# Design review: a nanobody against a bacterial response regulator

A tyrosine on a β-strand marked the site, offering an aromatic ring to pack against and a hydroxyl for hydrogen bonding. It belonged to the target, a two-component system response regulator from Bacteria candidate phyla.

Target sequence: MIATEVKILVVEDENIVAMDIKCMLMKLGYDVLGVVSNGEHAVKQAEIMSPDLILMDIIIKGSIDGIEAACRIRTKFKIPIIFLTAHSDQKTRQRAKMAEPNGYLLKPFHEAELDQVIKLSLGPKAN

Starting nanobody: QVQLQESGGGLVQPGGSLRLSCAASGSTDGIIHTGWYRQAPGKQRELVAAINNAGNIVYADSVKGRFTISRDNAKNTVYLQMNSLKPEDTAVYYCTAFDEDYMASYWGQGTQVTVSS

Folding the sequences together gives this model.
Amino acid sequence: MIATEVKILVVEDENIVAMDIKCMLMKLGYDVLGVVSNGEHAVKQAEIMSPDLILMDIIIKGSIDGIEAACRIRTKFKIPIIFLTAHSDQKTRQRAKMAEPNGYLLKPFHEAELDQVIKLSLGPKAN
Amino acid sequence: QVQLQESGGGLVQPGGSLRLSCAASGSTDGIIHTGWYRQAPGKQRELVAAINNAGNIVYADSVKGRFTISRDNAKNTVYLQMNSLKPEDTAVYYCTAFDEDYMASYWGQGTQVTVSS
Repeated sequence: MIATEVKILVVEDENIVAMDIKCMLMKLGYDVLGVVSNGEHAVKQAEIMSPDLILMDIIIKGSIDGIEAACRIRTKFKIPIIFLTAHSDQKTRQRAKMAEPNGYLLKPFHEAELDQVIKLSLGPKAN
Repeated sequence: QVQLQESGGGLVQPGGSLRLSCAASGSTDGIIHTGWYRQAPGKQRELVAAINNAGNIVYADSVKGRFTISRDNAKNTVYLQMNSLKPEDTAVYYCTAFDEDYMASYWGQGTQVTVSS
């Protein structure tokens, strides 16, 4: 898979952070299909857009958080999910681990870390 | 906590080879990927190579075809075989690991690699 053809959905409810992530992804040669700001829309857009990978903020506003959204998406689809996370308590970390994501990115992160985790998550070997 | 110990650095001539080792100790069950970054004087730290539990591997473009990352699970050790070394490979090489149980990255102290005539 060529990096310029990798289609990514970004789930982040802070507009400035979402714009920064989108800019990093475009600079790295990824195709950003969209930015959504809540978990229910993330589930719907994953189905509609069929992304190659989802960047999912754990903490997002709305009726479901990023972890619950990830669980729902994985029940239906085999789309790699990378959690975007910050400092979190043990309960949240356990919930995230149970969703079996393909990777994690600790905020704040740099362009190189983003590229590394995406490539590791997509890799030549199926999960 | 996870502790990472690098070894195998040193002085080598251009065209030579070195093998770096990164041994992980402590509570290693949560580690989901391990990798190598390097930092040359006056430059930012950059990715060299990484490997995850699924066996997926990434290399920086500048080292593809010359460097090989591998893992020995029995020894909790990740290796970086560096062939065809160039002066621009001169840097401190750091081992890093991500532990999902703590959502934290761990770094070794670094090992110096110097490629010089």

All structures and binding outcomes here were computed, not measured. Numbering runs sequentially along each chain rather than by an antibody scheme.

At the start, the binder's Ile32 in CDR1 and Phe98, Glu100 and Met103 in CDR3 surrounded that tyrosine, Tyr104. Binder His33 and CDR2 met the target helix carrying Gln116 and Leu120, while binder Asp101 paired with target Lys97. Each mutant was made from, and compared with, the best design so far, called the parent sequence.

## The loops around Tyr104 and Leu120

The G55S, N56Q, D101W and Y102N mutant was predicted to bind the target far worse. CDR2 gained hydrogen bonds to the target backbone between Ser121 and Ala126, but binder positions 52 and 56 lost theirs to Leu120. In CDR3, tryptophan could not keep the salt bridge to target Lys97. The new bonds apparently did not repay these losses.

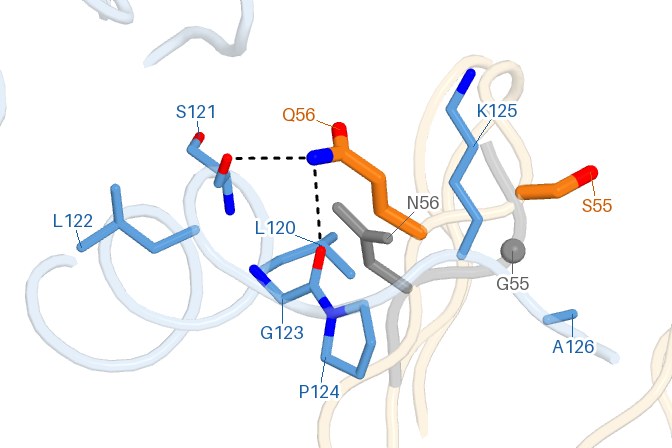
N56Q and G55S beside target residues Leu120 to Ala126, with old side chains gray, new ones orange and the target's residues blue. Here and below, any dashes link polar atoms that lie close in one sampled model; a bond that most other predictions lack is treated as absent in the text.

With H33F and Y102P in place, predicted binding fell sharply. Binder His33 had rested on target Leu120, while Tyr102 in CDR3 had only grazed target Arg93. The mutant could not be placed reliably, so contacts offered no explanation.

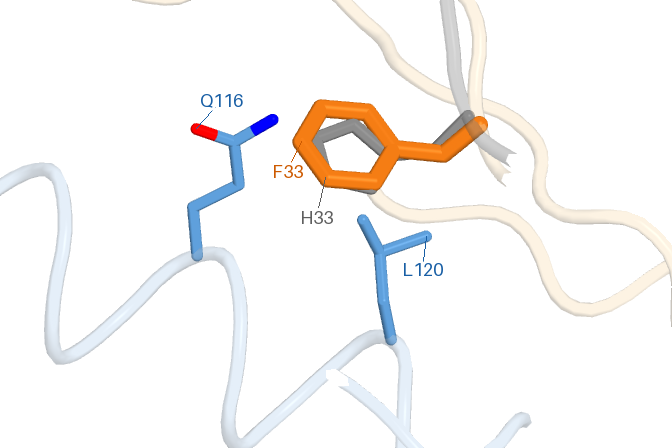
H33F near target Gln116 and Leu120.

When F98I and S105G were introduced, the model gave much looser binding and no dependable arrangement of the complex. Binder Phe98 had lain against target Tyr104, whereas binder Ser105 had no lasting partner. Losing the aromatic ring or making CDR3 more flexible could each have contributed.

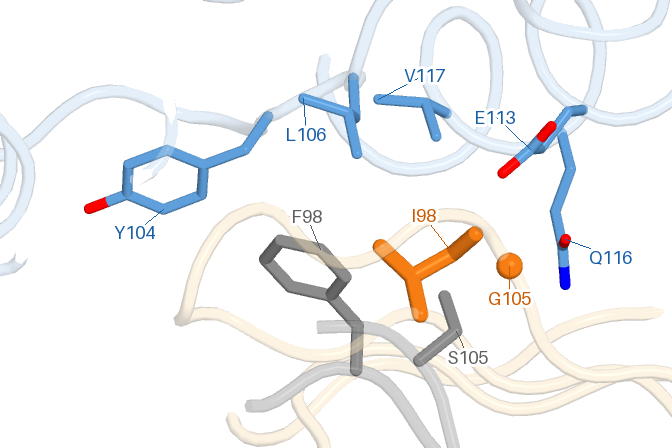
F98I and S105G with target Tyr104, Leu106 and Glu113.

For the H33R, T34S, A54V and Y102D mutant, the predicted affinity improved. Binder Arg33 kept the contact with target Leu120, added Val117 and hydrogen-bonded to the Tyr104 backbone. Arginine suits such a spot, since its long stem can lie on hydrophobic residues while its tip donates hydrogen bonds. The other mutations made little or no contact, so H33R was the likeliest contributor, though it was not isolated. This mutant became the parent sequence.

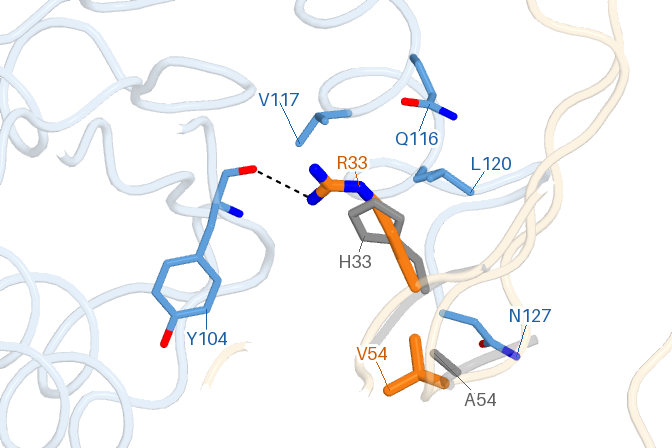
H33R and A54V with target Tyr104, Val117, Leu120 and Asn127.

The R33E, I51G, V58T and F98L mutant bound the target worse in the prediction. The shorter, acidic Glu33 of the binder kept target Leu120 but lost Val117 and the bond to the Tyr104 backbone. Binder Leu98 met target Leu106 instead of Tyr104, and binder Thr58 gave up target Lys119 while bonding to Asn127. Thinner packing at the centre of the site plausibly explained the decline.

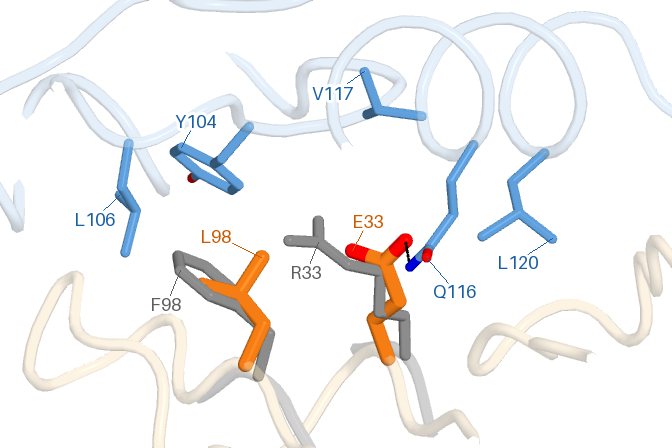
R33E and F98L with target Tyr104, Leu106, Val117 and Leu120.

## CDR3 at the Arg93 helix and CDR2 at the Leu120 helix

With I57K and E100W in place, predicted binding stayed about level. Binder Glu100 had touched target Lys97 and hydrogen-bonded to Tyr104. Tryptophan spread further, onto the target's Ile58, Thr85 and Arg93, and bonded to the Arg93 backbone instead. However, binder Phe98 and Met103 came away from Tyr104, perhaps cancelling the gain. Lys57 in CDR2 hardly reached the target, and the parent sequence was kept.

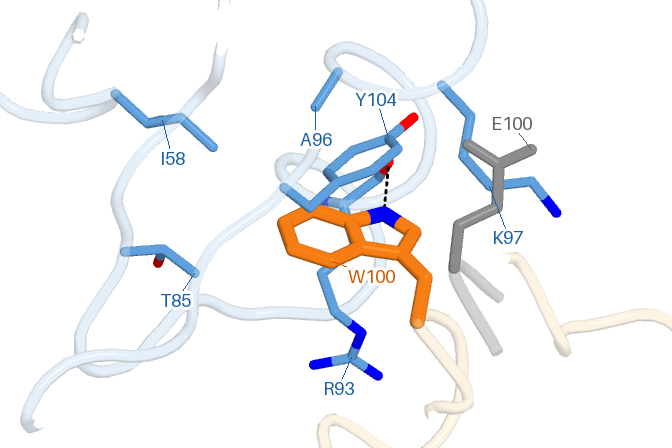
E100W among target Ile58, Thr85, Arg93, Lys97 and Tyr104.

Introducing I57F, E100W, D101E and D102N gave looser computed binding. Binder Trp100 again packed broadly, Glu101 kept the salt bridge, and Phe57 lay along the target's tail from Pro124 to Ala126. Meanwhile, binder Tyr37 and Asn52 lost their hydrogen bonds to target Gln116 and Leu120, respectively, and binder Phe98 left Tyr104. Contacts at the rim seemed a poor exchange for central ones.

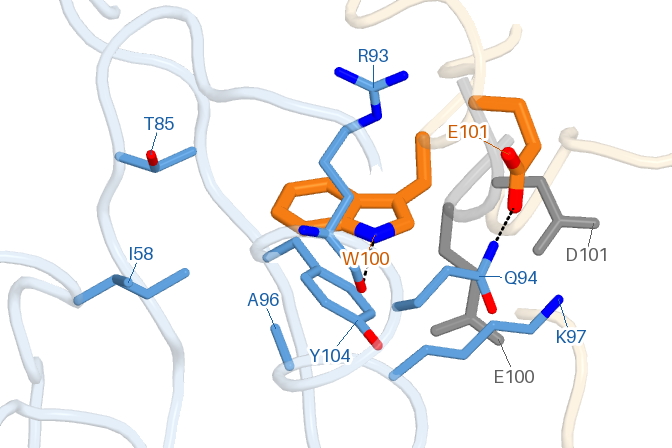
E100W and D101E with target Arg93, Gln94, Lys97 and Tyr104.

For the A50M and N52M mutant, the predicted affinity declined steeply. In CDR2, the small Ala50 had fitted against target Gln116 and Leu120, and Asn52 had bonded to the Leu120 backbone. Methionines may have crowded the helix while removing that bond, but no trustworthy structure emerged to confirm this.

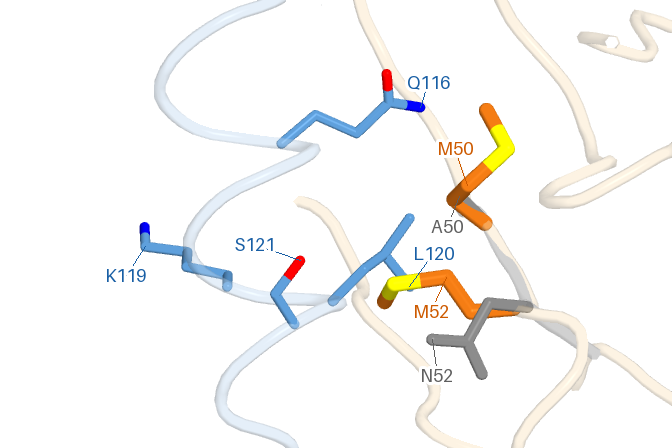
N52M and A50M, laid onto the parent's pose, beside target Gln116, Lys119 and Leu120.

The I51R, N56V, D101Y and M103E mutant was expected to bind far worse. Binder Val56 could not hydrogen-bond to the target's Leu120 backbone as asparagine had, and binder Tyr101 touched target Lys97 without pairing with its charge. Binder Glu103 bonded to target Thr85 and Ser88 but lost methionine's contact with Tyr104. Any of these losses could have mattered, as could a charge at binder position 51, which usually faces the nanobody's core.

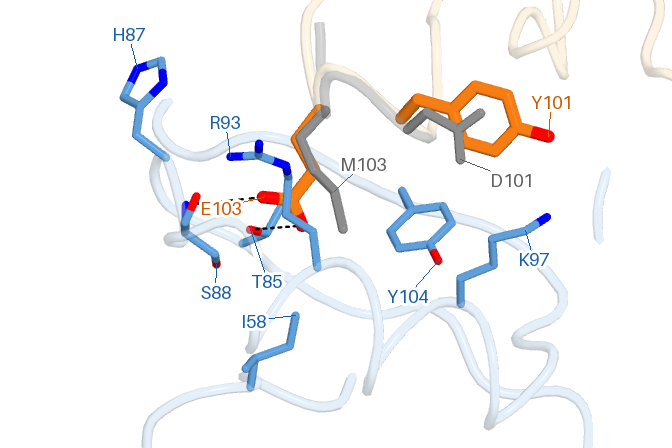
M103E and D101Y with target Thr85, Ser88, Arg93, Lys97 and Tyr104.

With R33H, I57T, D102Y and M103F in place, modelled binding remained roughly level. Binder Phe103 kept methionine's partners and added the target's Ile58, Ser88 and Ala96. Binder His33 lost target Val117 but here bonded to the Tyr104 backbone, and the other mutated residues stayed marginal. Gain and loss may have balanced, and the parent sequence was unchanged.

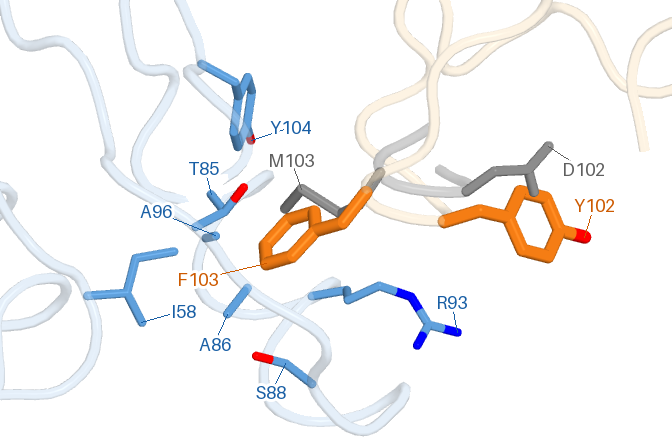
M103F and D102Y with target Ile58, Thr85, Arg93, Ala96 and Tyr104.

## The Tyr104 strand and its flanking helices

When I32A, R33M, F98H and D102G were introduced, much looser binding was predicted. Binder positions 32, 33 and 98 had all engaged target Tyr104, so changing them together probably stripped away much of its cover. The mutant's placement was too uncertain to show new contacts.

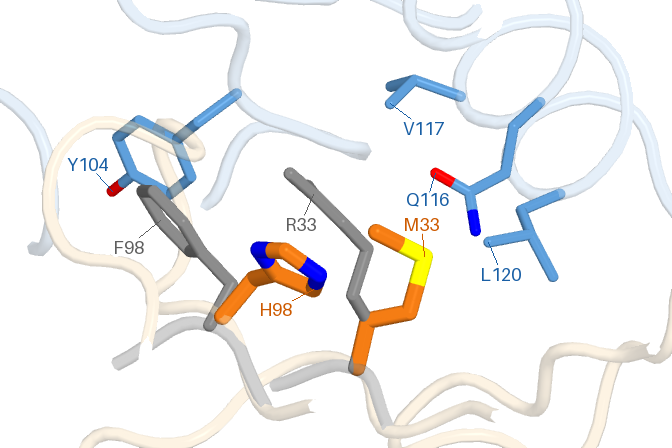
R33M and F98H, overlaid on the parent's pose, with target Tyr104, Val117 and Leu120.

For the R33I and V58F mutant, the computed affinity declined greatly. Binder Phe58 added target Gln116 to valine's contacts with Lys119 and Leu120. Binder Ile33, short and without a polar tip, held only Leu120, losing target Val117 and the Tyr104 backbone. That loss was a likely cause, though the extra bulk in CDR2 could not be excluded.

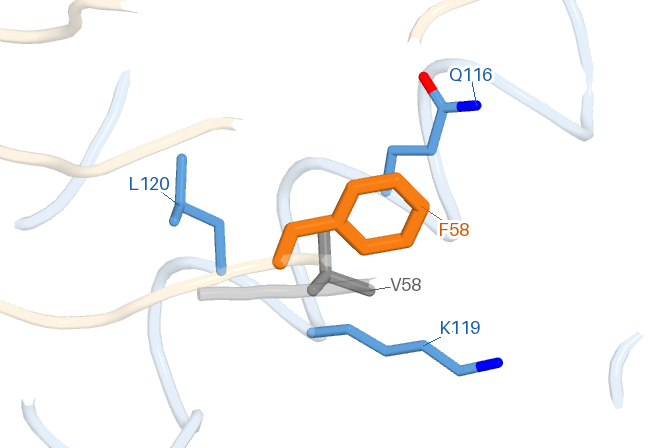
V58F beside target Gln116, Lys119 and Leu120.

The F98W and D101E mutant was predicted to bind worse. Binder Trp98 kept target Tyr104 and added Thr85 and Leu106, while binder Glu101 preserved aspartate's links to target Arg93 and Lys97. The contacts did not explain the decline.

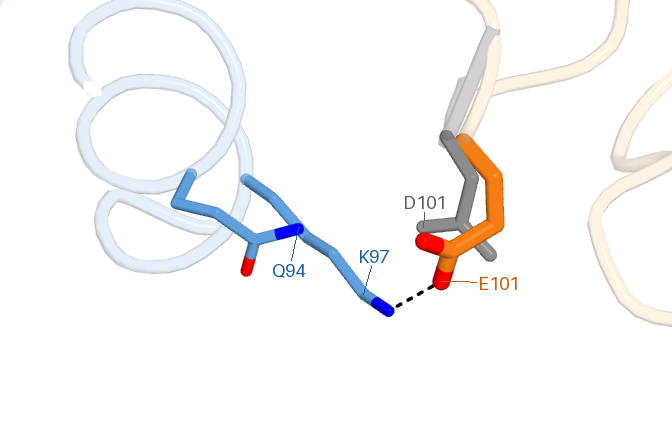
D101E near target Gln94 and Lys97.

With R33K, V58T, F98L and D101E in place, predicted binding fell a long way, and the complex had no reliable geometry. Each mutation was chemically mild, but together they altered the binder's partners for target Lys97, Tyr104 and Leu120. Small mismatches may have accumulated.

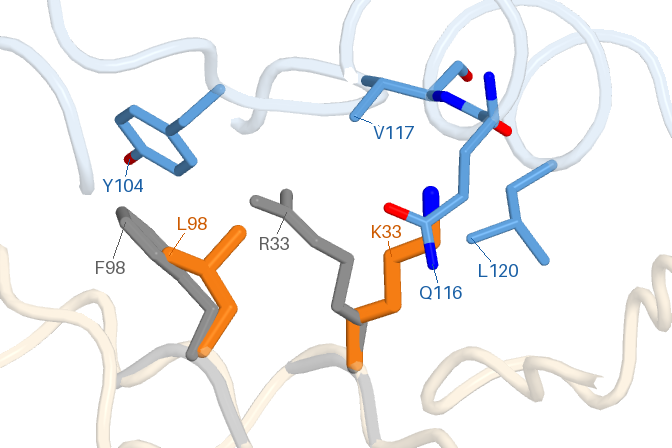
R33K and F98L, superimposed on the parent's pose, with target Tyr104, Val117 and Leu120.

Introducing D102T and S105K gave tighter predicted binding. Where serine had made no stable contact, binder Lys105 formed a salt bridge with target Glu113. Binder Thr102, like the aspartate before it, only brushed target Arg93. The new charge pair was the more plausible cause, although neither mutation was tested alone. Both were kept.

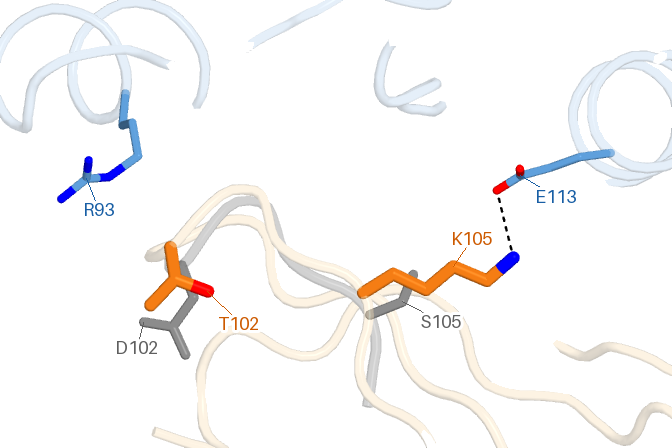
S105K and D102T with target Arg93 and Glu113.

## The whole interface

That last mutant was the best design overall and was predicted to bind far better than the start. It carried H33R, T34S, A54V, Y102T and S105K relative to the starting nanobody.

Final sequence: QVQLQESGGGLVQPGGSLRLSCAASGSTDGIIRSGWYRQAPGKQRELVAAINNVGNIVYADSVKGRFTISRDNAKNTVYLQMNSLKPEDTAVYYCTAFDEDTMAKYWGQGTQVTVSS

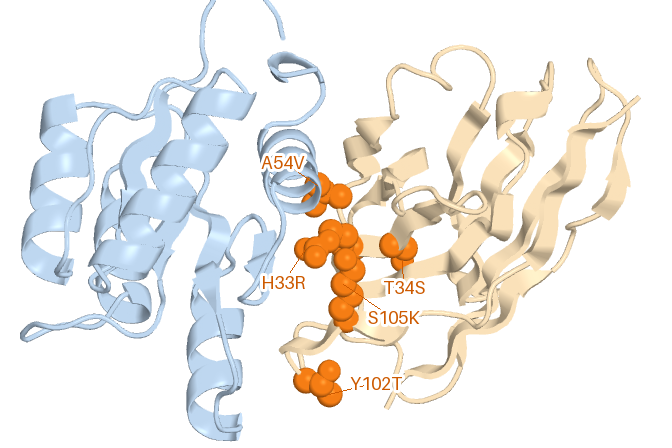
The final complex, with the target pale blue, the binder pale orange and side chains that differ from the start as orange spheres.

The predictions favored a binder that held target Tyr104 and Leu120 together. Binder Ile32, Phe98, Glu100 and Met103 enclosed the tyrosine, and larger aromatics at 100 or 103 were tolerated in some combinations without net gain. Position 33 did best with a hydrogen-bond donor that reached the Tyr104 backbone while lying on Leu120. Arginine did this, also covering target Val117 and, in the final design, pairing with Glu113. Along that helix, the favored binder had a small Ala50, hydrophobic Leu47 and Val58, and asparagines at 52 and 56 to bond with the Leu120 backbone.

On the flanks, the predictions favored complementary charges: binder Asp101 for target Lys97, and binder Lys105 for target Glu113. They disfavored mutants with a hydrophobic or acidic residue at binder position 33, methionines at 50 and 52, any tested replacement of Phe98 or Asp101, or contacts with the target's tail gained at the expense of bonds to Leu120. Since every mutant combined several mutations, these preferences remained inferences.